Side-chain swaps in a nanobody against a MerR family regulator

The starting design is a nanobody that sits against a mostly helical surface of a MerR family transcriptional regulator from Moraxella osloensis. Every structure and binding outcome here comes from prediction, and none has been measured.

Target sequence, possibly a single domain: MNINEVAKLTELSPRQIRDYEKLGLLQTIQRTDSGYRVFSDTQLQRLKFIKHARDVGFSLAQIEALLALQDNKERSNAQVKALTRNHIDELSDKIHKMHCLHPADGG

Starting nanobody: EVKLVESGGGLVQPGGSLRLSCAASGSDSNLNVMGWYRQTPGKQRDLVADISRRGTTDYGDSVKGRFTISRDNTKNTVYLQMNSLKPEDTAVYYCYGKLGLDTEYWGQGTQVTVSS

The two are predicted to dock like this:
Amino acid sequence: MNINEVAKLTELSPRQIRDYEKLGLLQTIQRTDSGYRVFSDTQLQRLKFIKHARDVGFSLAQIEALLALQDNKERSNAQVKALTRNHIDELSDKIHKMHCLHPADGG
Amino acid sequence: EVKLVESGGGLVQPGGSLRLSCAASGSDSNLNVMGWYRQTPGKQRDLVADISRRGTTDYGDSVKGRFTISRDNTKNTVYLQMNSLKPEDTAVYYCYGKLGLDTEYWGQGTQVTVSS
């Protein structure tokens, strides 16, 4: 999936997507031999998350914190067991509730 | 406040090389993105190359394979090595820096002229 297709699906500009990558919000993106980005479905879902969080008023710093928390859970399955269902449920619930109830929550 | 100072521009023959430098100074000068845009009169600025603090790069299509961007994070300085220069590369080259989503800085520009 190329950057223009991802931009349409996320309602982000190609420049915004490149900026998010360079600001450290995305995991490593594969490139073609010509240097064009190839996005996975996982990267598409991550960009959708970033878009929704920005729309409801999360700051860049808050989005970085949420993504880092999610990345740590995926990396440490044993620690995910210990940090557990409550943590994942709370994160999902906060995002869902803010999107549904307060889509313009200011920072 | 961040100040960007370009150097290394000038006149060069086709096929020649130049190296541009841009130093960032001031508070918060540890920029997340640094790079170069270029502009000819009457046109918008076009991306030449940029590089993140972590080393992620983008290049304009017309310069891929000929130009190389790099940075020294300890000196807050970005470099553009320009090889195989063509007359089409003649422009004012502007240093560009981005601290966050809404915070960006521009240098004064340096002229690069490739005469045939």
């Amino acid at each position: 999936m190329n950057i223009n297709e991802v931009a349409k699906l996320t309602e982000l500009s190609p420049r915004q997507i490149r900026d998010y990558e360079k600001l450290g919000l995305l995991q490593t993106i594969q490139r073609t031999d010509s240097g064009y980005r190839v996005f996975s479905d996982t990267q598409l879902q991550r960009l959708k998350f970033i878009k929704h969080a920005r729309d409801v008023g999360f700051s860049l710093a808050q989005i970085e914190a949420l993504l880092a928390l999610q990345d740590n859970k995926e990396r440490s399955n044993a620690q995910v067991k210990a940090l557990t269902r409550n943590h994942i449920d709370e994160l999902s619930d906060k995002i869902h509730k803010m999107h549904c109830l307060h889509p313009a929550d200011g920072g | 406040e961040v100040k960007l100072v370009e150097s290394g521009g000038g006149l060069v023959q086709p096929g020649g090389s130049l190296r541009l430098s841009c130093a960032a100074s001031g508070s918060d000068s540890n920029l997340n993105v640094m790079g170069w845009y270029r502009q000819t009169p009457g046109k918008q600025r076009d991306l030449v190359a940029d590089i993140s603090r972590r080393g992620t790069t983008d290049y304009g299509d017309s310069v891929k394979g000929r130009f190389t961007i790099s940075r020294d994070n300890t000196k807050n300085t970005v470099y553009l090595q320009m090889n195989s220069l063509k007359p089409e590369d003649t422009a004012v080259y502007y240093c560009y820096g981005k601290l966050g989503l809404d915070t960006e800085y521009w240098g004064q520009g340096t002229q690069v002229t490739v005469s045939s």

Numbering is sequential along each chain, not by an antibody scheme. The nanobody's V33 in CDR1 and D50, S52, T56 and D58 in CDR2 gather around target K22. In CDR3, K98 and E104 pair with target D19 and R15, while L101 lies against target Y20, L23, R54 and L60. Each mutant carries swaps in the parent, the best nanobody so far.

1. S52 rests against target K22, and E104 forms a salt bridge with target R15. What do S52->D and E104->K do? Prediction: The modelled interface deteriorates, leaving no reliable pose. Lysine may repel R15, though neither swap is tested alone.

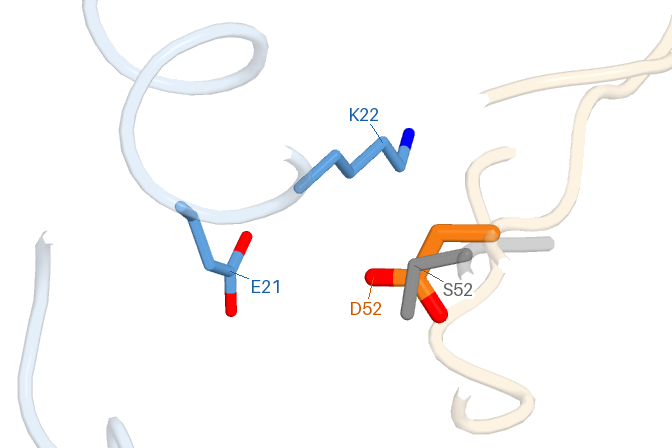
S52->D beside target E21 and K22, with the old side chain gray, the new one orange and target residues blue. In every panel, a dashed line is a polar contact in that particular model; the text goes by what most predictions agree on, which may be fewer bonds.

2. V33 touches target K22, D50 pairs with its charge, and G100 grazes target L23. How do V33->I, D50->R and G100->Y fare? Prediction: A large predicted loss, with no dependable placement. One likely cause is that arginine puts a positive charge where K22 had an acidic partner.

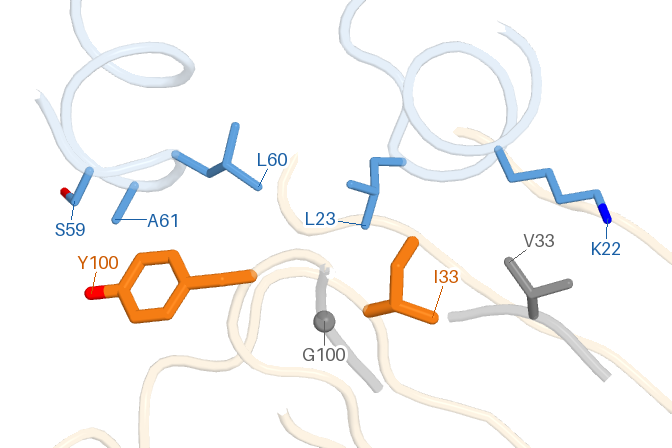
G100->Y and V33->I with target K22, L23 and L60.

3. S52 contacts target K22, D58 bridges to target K22, R31 and R37, and L99 skims target L23. What follows S52->Y, D58->T and L99->S? Prediction: Predicted affinity decreases sharply, and the pose is uncertain. Removing an acid from this basic cluster plausibly contributes.

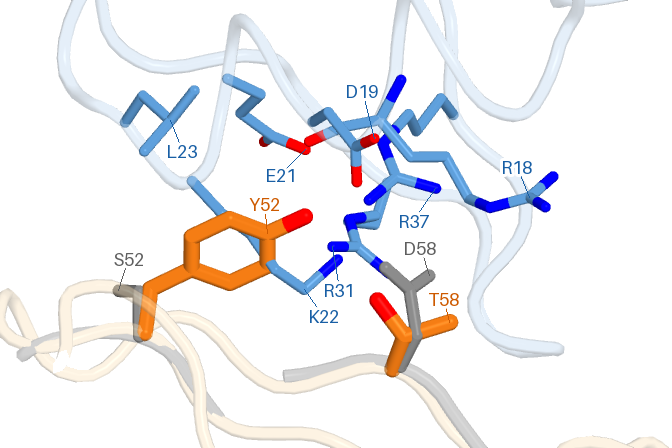
D58->T and S52->Y overlaid on the parent's pose, near target R18, K22, R31 and R37.

4. V33 lies against target K22, while Y96 only brushes target R15. What about V33->D and Y96->I? Prediction: The mutant underperforms in silico and finds no convincing pose. Aspartate may suit the hydrocarbon stem of K22 less well than valine does, but the swaps cannot be separated.

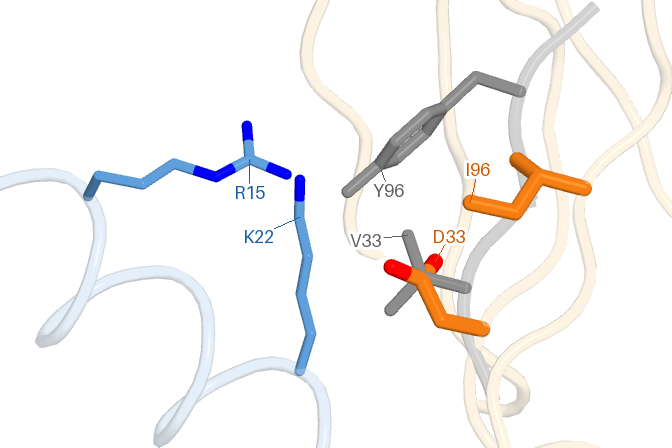
V33->D and Y96->I with target R15 and K22.

5. D50 pairs with target K22, and L99 hardly reaches target L23. What comes of D50->Y and L99->E? Prediction: The pair is predicted to be very harmful. No trustworthy pose emerges, perhaps because neutral, bulky tyrosine cannot replace the salt bridge.

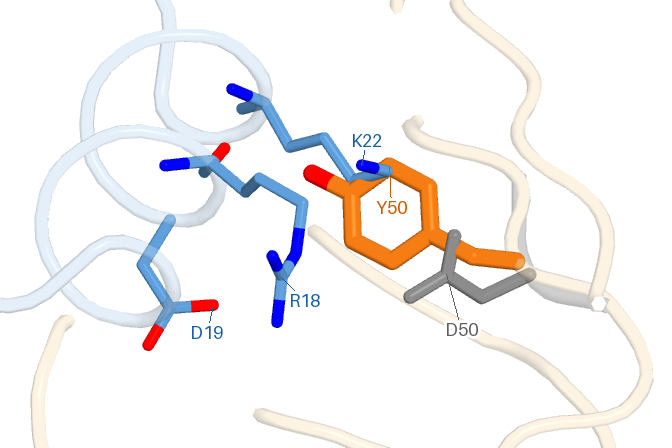
D50->Y overlaid on the parent's pose, near target R18, D19 and K22.

6. N32 contacts target L23, Y96 grazes target R15, and K98 pairs with target D19. How do N32->F, Y96->Q and K98->Y perform? Prediction: Predicted affinity decreases. With the placement unresolved, contacts cannot explain why, although the new rings may fit poorly.

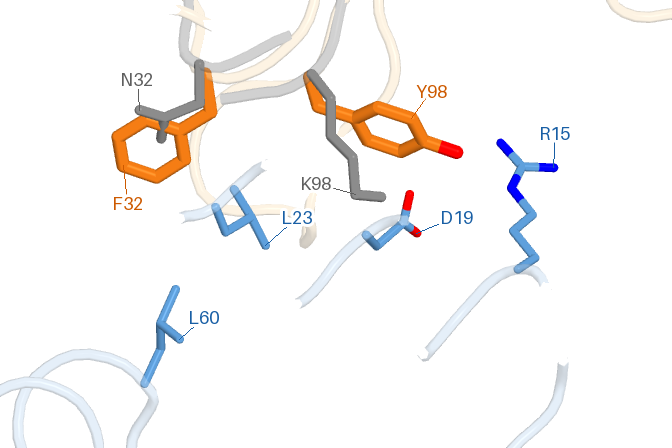
K98->Y and N32->F overlaid on the parent's pose, near target R15, D19, L23 and L60.

7. The nanobody's R54 and Y96 make only glancing contact with target G24 and R15, respectively. What do R54->N and Y96->F change? Prediction: The swaps are predicted to be harmless but bring no gain, so the starting design remains the parent. Neither new residue keeps a steady contact, suggesting the old ones contribute little here.

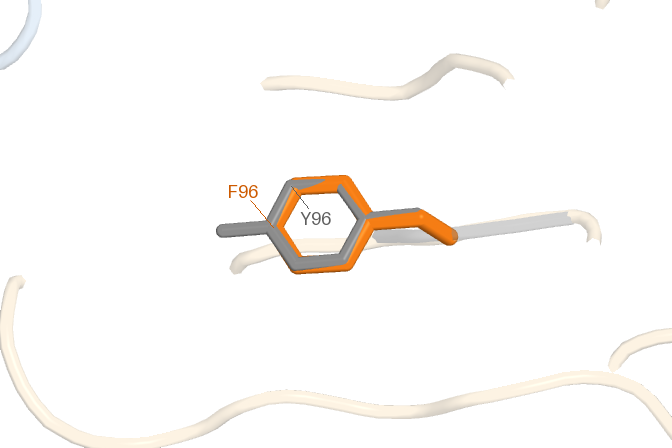
Y96->F with the parent overlaid on the mutant's pose and no target residue near enough to draw.

8. T56 touches target K22, and K98 forms a salt bridge with target D19. What happens with T56->I and K98->M? Prediction: The modelled interface improves greatly, and this mutant becomes the parent. I56 lies against target E21 and K22, while M98 gives up the salt bridge and rests on target D19 and L23. Broader nonpolar contact probably outweighs the lost charge pair, though the swaps share the credit. In this model, Y96 also hydrogen-bonds to target R15, and D102 pairs with target R54.

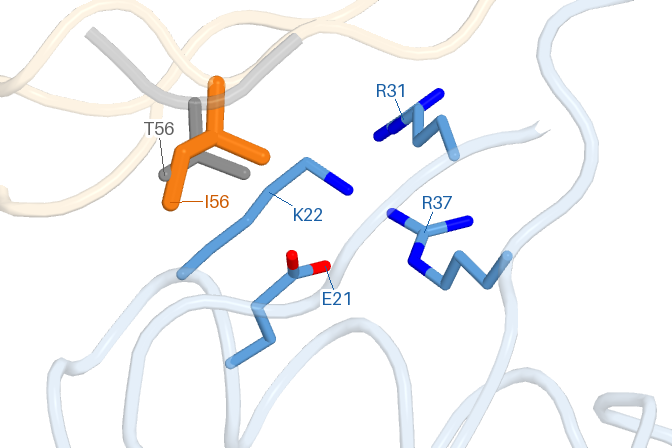
T56->I with target E21, K22, R31 and R37.

9. I56 contacts target E21 and K22, M98 contacts target D19 and L23, and G100 skims target L23 and L60. What results from I56->T, M98->K and G100->S? Prediction: A predicted loss. T56 loses E21, and S100 merely grazes L23. K98 regains its salt bridge but loses L23 and sits near the like charge of target R15, which may offset the attraction.

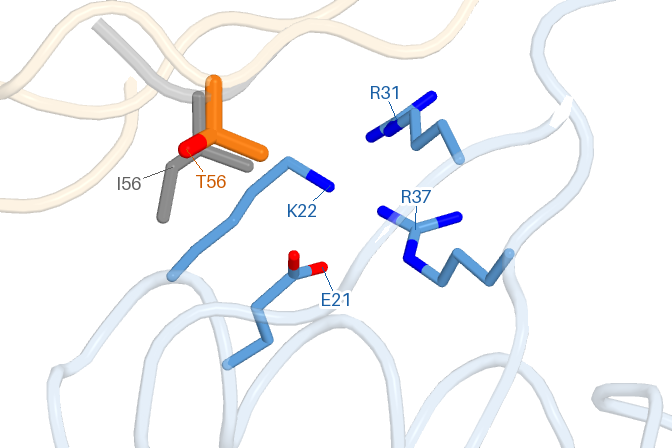
I56->T with target E21, K22, R31 and R37.

10. V33 touches target K22, D58 bridges to target K22 and R37, and L99 brushes target L23. How do V33->Q, D58->N and L99->I fare? Prediction: The mutant badly underperforms in silico, with no reliable pose. Asparagine keeps aspartate's shape without its charge, so lost salt bridges are a reasonable suspect.

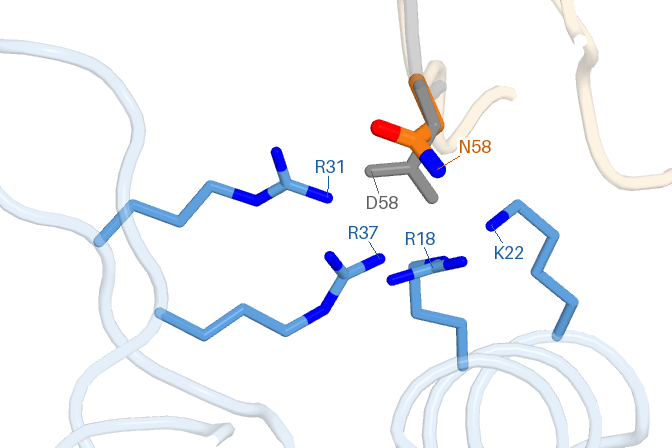
D58->N overlaid on the parent's pose, near target R18, K22, R31 and R37.

11. S52 meets target K22, D58 pairs with target K22 and R37, and G100 grazes target L23 and L60. What about S52->L, D58->S and G100->S? Prediction: Predicted affinity decreases steeply. The placement is uncertain, and the missing acid at 58 is again a plausible cause.

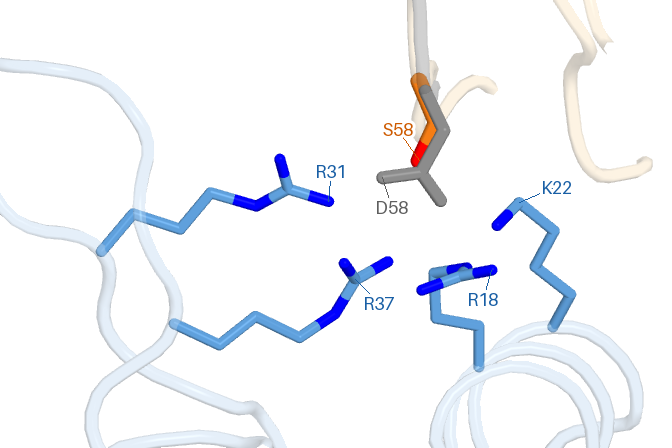
D58->S overlaid on the parent's pose, near target R18, K22, R31 and R37.

12. S52 and I56 touch target K22, I56 also reaches target E21, and G100 skims target L23 and L60. What do S52->G, I56->T and G100->S do? Prediction: The modelled interface deteriorates. G52 scarcely reaches K22, T56 loses E21, and S100 holds no steady contact. The smaller residues at 52 and 56 probably leave K22 less well enclosed.

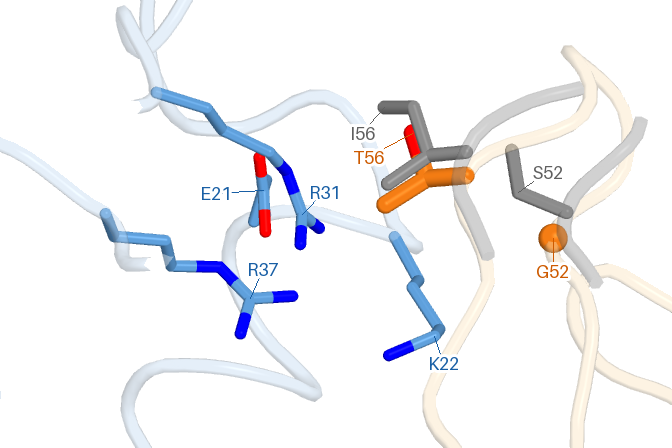
I56->T and S52->G with target E21, K22, R31 and R37.

13. D50 pairs with target K22, T57 makes a backbone hydrogen bond to target R31, and L101 contacts target Y20, L23, R54 and L60. What follows D50->E, T57->D and L101->F? Prediction: A large predicted loss, without a dependable pose. The longer acid or larger ring may fit poorly, but the cause is unresolved.

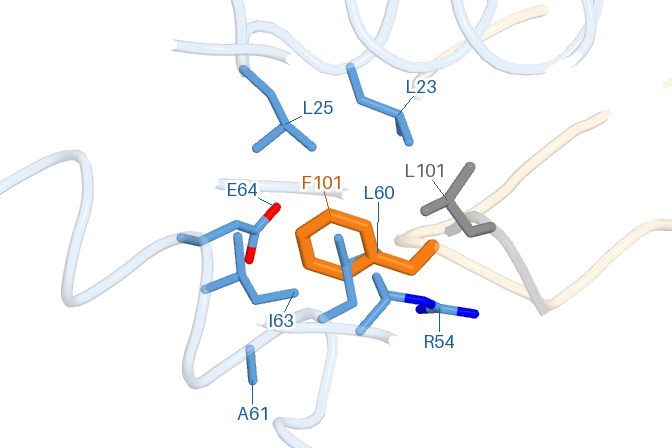
L101->F overlaid on the parent's pose, near target L23, R54, L60 and E64.

14. Y96 hydrogen-bonds to target R15, and D102 forms a salt bridge with target R54. How do Y96->D and D102->Y perform? Prediction: Together they are predicted to be very harmful. The nanobody adopts a different pose in which neither new residue holds a steady contact, possibly because the lost polar links help orient CDR3.

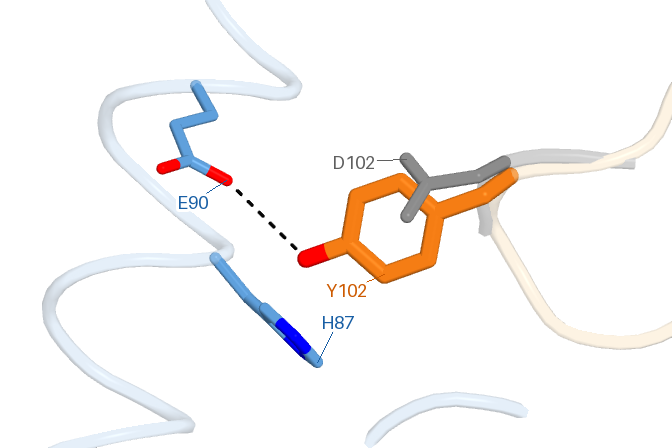
D102->Y with the parent overlaid on the mutant's pose, near target H87 and E90.

15. N32 touches target L23, while D50 and D102 pair with target K22 and R54. What comes of N32->W, D50->E and D102->Y? Prediction: The modelled interface deteriorates severely, and no convincing pose remains. Added bulk and disturbed charge pairing could both contribute.

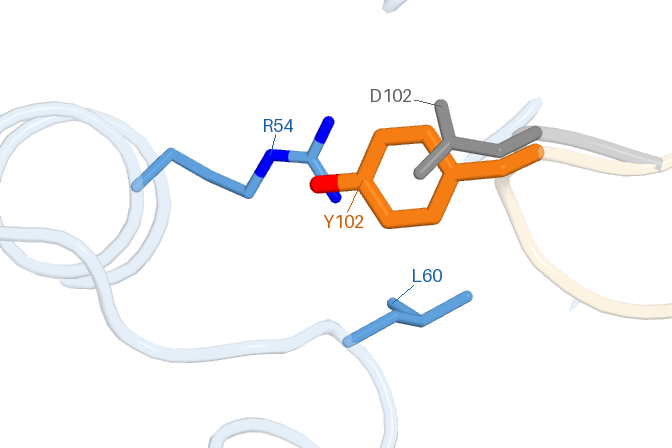
D102->Y overlaid on the parent's pose, near target R54 and L60.

16. With Y96 bonded to target R15 and D102 paired with target R54, what do Y96->W and D102->W do? Prediction: Predicted affinity decreases greatly, leaving the placement uncertain. Tryptophan cannot supply a negative charge for R54, which likely accounts for part of the loss.

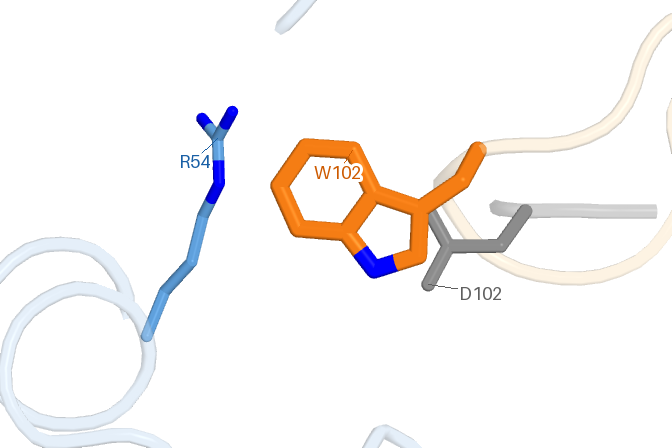
D102->W beside target R54.

17. V33 touches target K22, L101 contacts target Y20, L23, R54 and L60, and D102 pairs with target R54. What results from V33->I, L101->N and D102->Y? Prediction: This mutant underperforms in silico. I33 reaches target D19, K22 and L23, N101 has no steady contact, and Y102 leans on target L23 and L60. The added packing apparently fails to replace the leucine and the salt bridge.

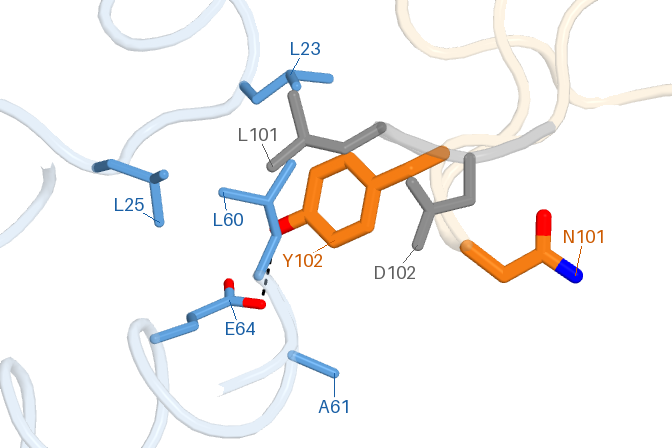
D102->Y and L101->N with the parent overlaid on the mutant's pose, near target L23, L60 and E64.

18. G100 grazes target L23 and L60, L101 contacts target Y20, L23, R54 and L60, and D102 pairs with target R54. What happens with G100->M, L101->N and D102->E? Prediction: A large predicted gain makes this mutant the parent. M100 lies against target L23, L60 and A61, N101 has no steady contact, and E102 keeps the salt bridge while touching target L60. Methionine seems to take over leucine's nonpolar role, though no swap is isolated.

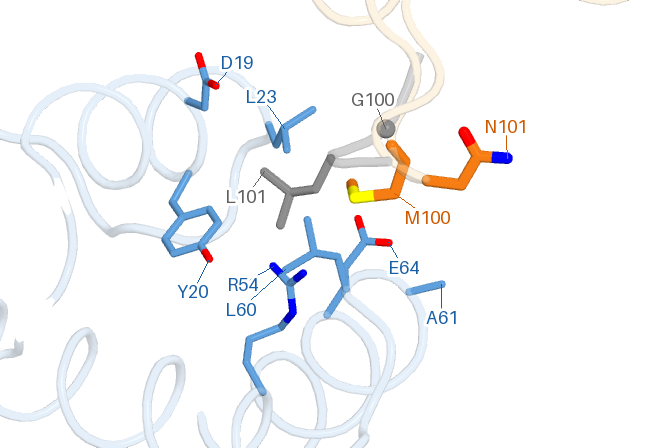
G100->M and L101->N with target Y20, L23, R54, L60 and A61.

The best design overall is mutant 18, which carries T56->I, K98->M, G100->M, L101->N and D102->E. It far outperforms the starting design in silico, and its interface is modelled with confidence.

Final nanobody: EVKLVESGGGLVQPGGSLRLSCAASGSDSNLNVMGWYRQTPGKQRDLVADISRRGITDYGDSVKGRFTISRDNTKNTVYLQMNSLKPEDTAVYYCYGMLMNETEYWGQGTQVTVSS

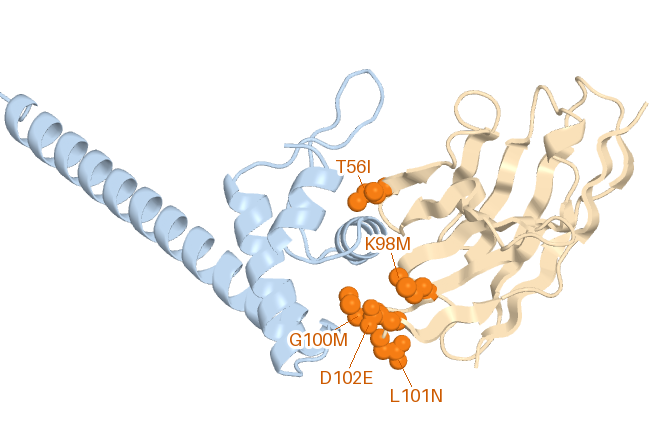
The whole final complex, with the target pale blue, the nanobody pale orange and side chains that differ from the start as orange spheres.

Because every mutant combines swaps, the preferences of single positions are inferences. The predictions favor acids facing the target's basic residues: aspartate at nanobody position 50 for K22, aspartate at 58 for K22 and R37, an acid at 102 for R54, and glutamate at 104 for R15. They also favor nonpolar, nonaromatic side chains alongside those charges: isoleucine at 56 against target E21 and K22, and methionines at 98 and 100 around target L23. Leucine at 101 appears dispensable when M100 and E102 cover the neighboring surface. The nanobody's N32, V33, S52, T57 and Y96 complete the interface.

The predictions disfavor removing or reversing those acidic charges, lengthening the acid at 50, shrinking the side chains around target K22, and placing aromatic rings at nanobody positions 32, 50, 52, 98 or 100 to 102.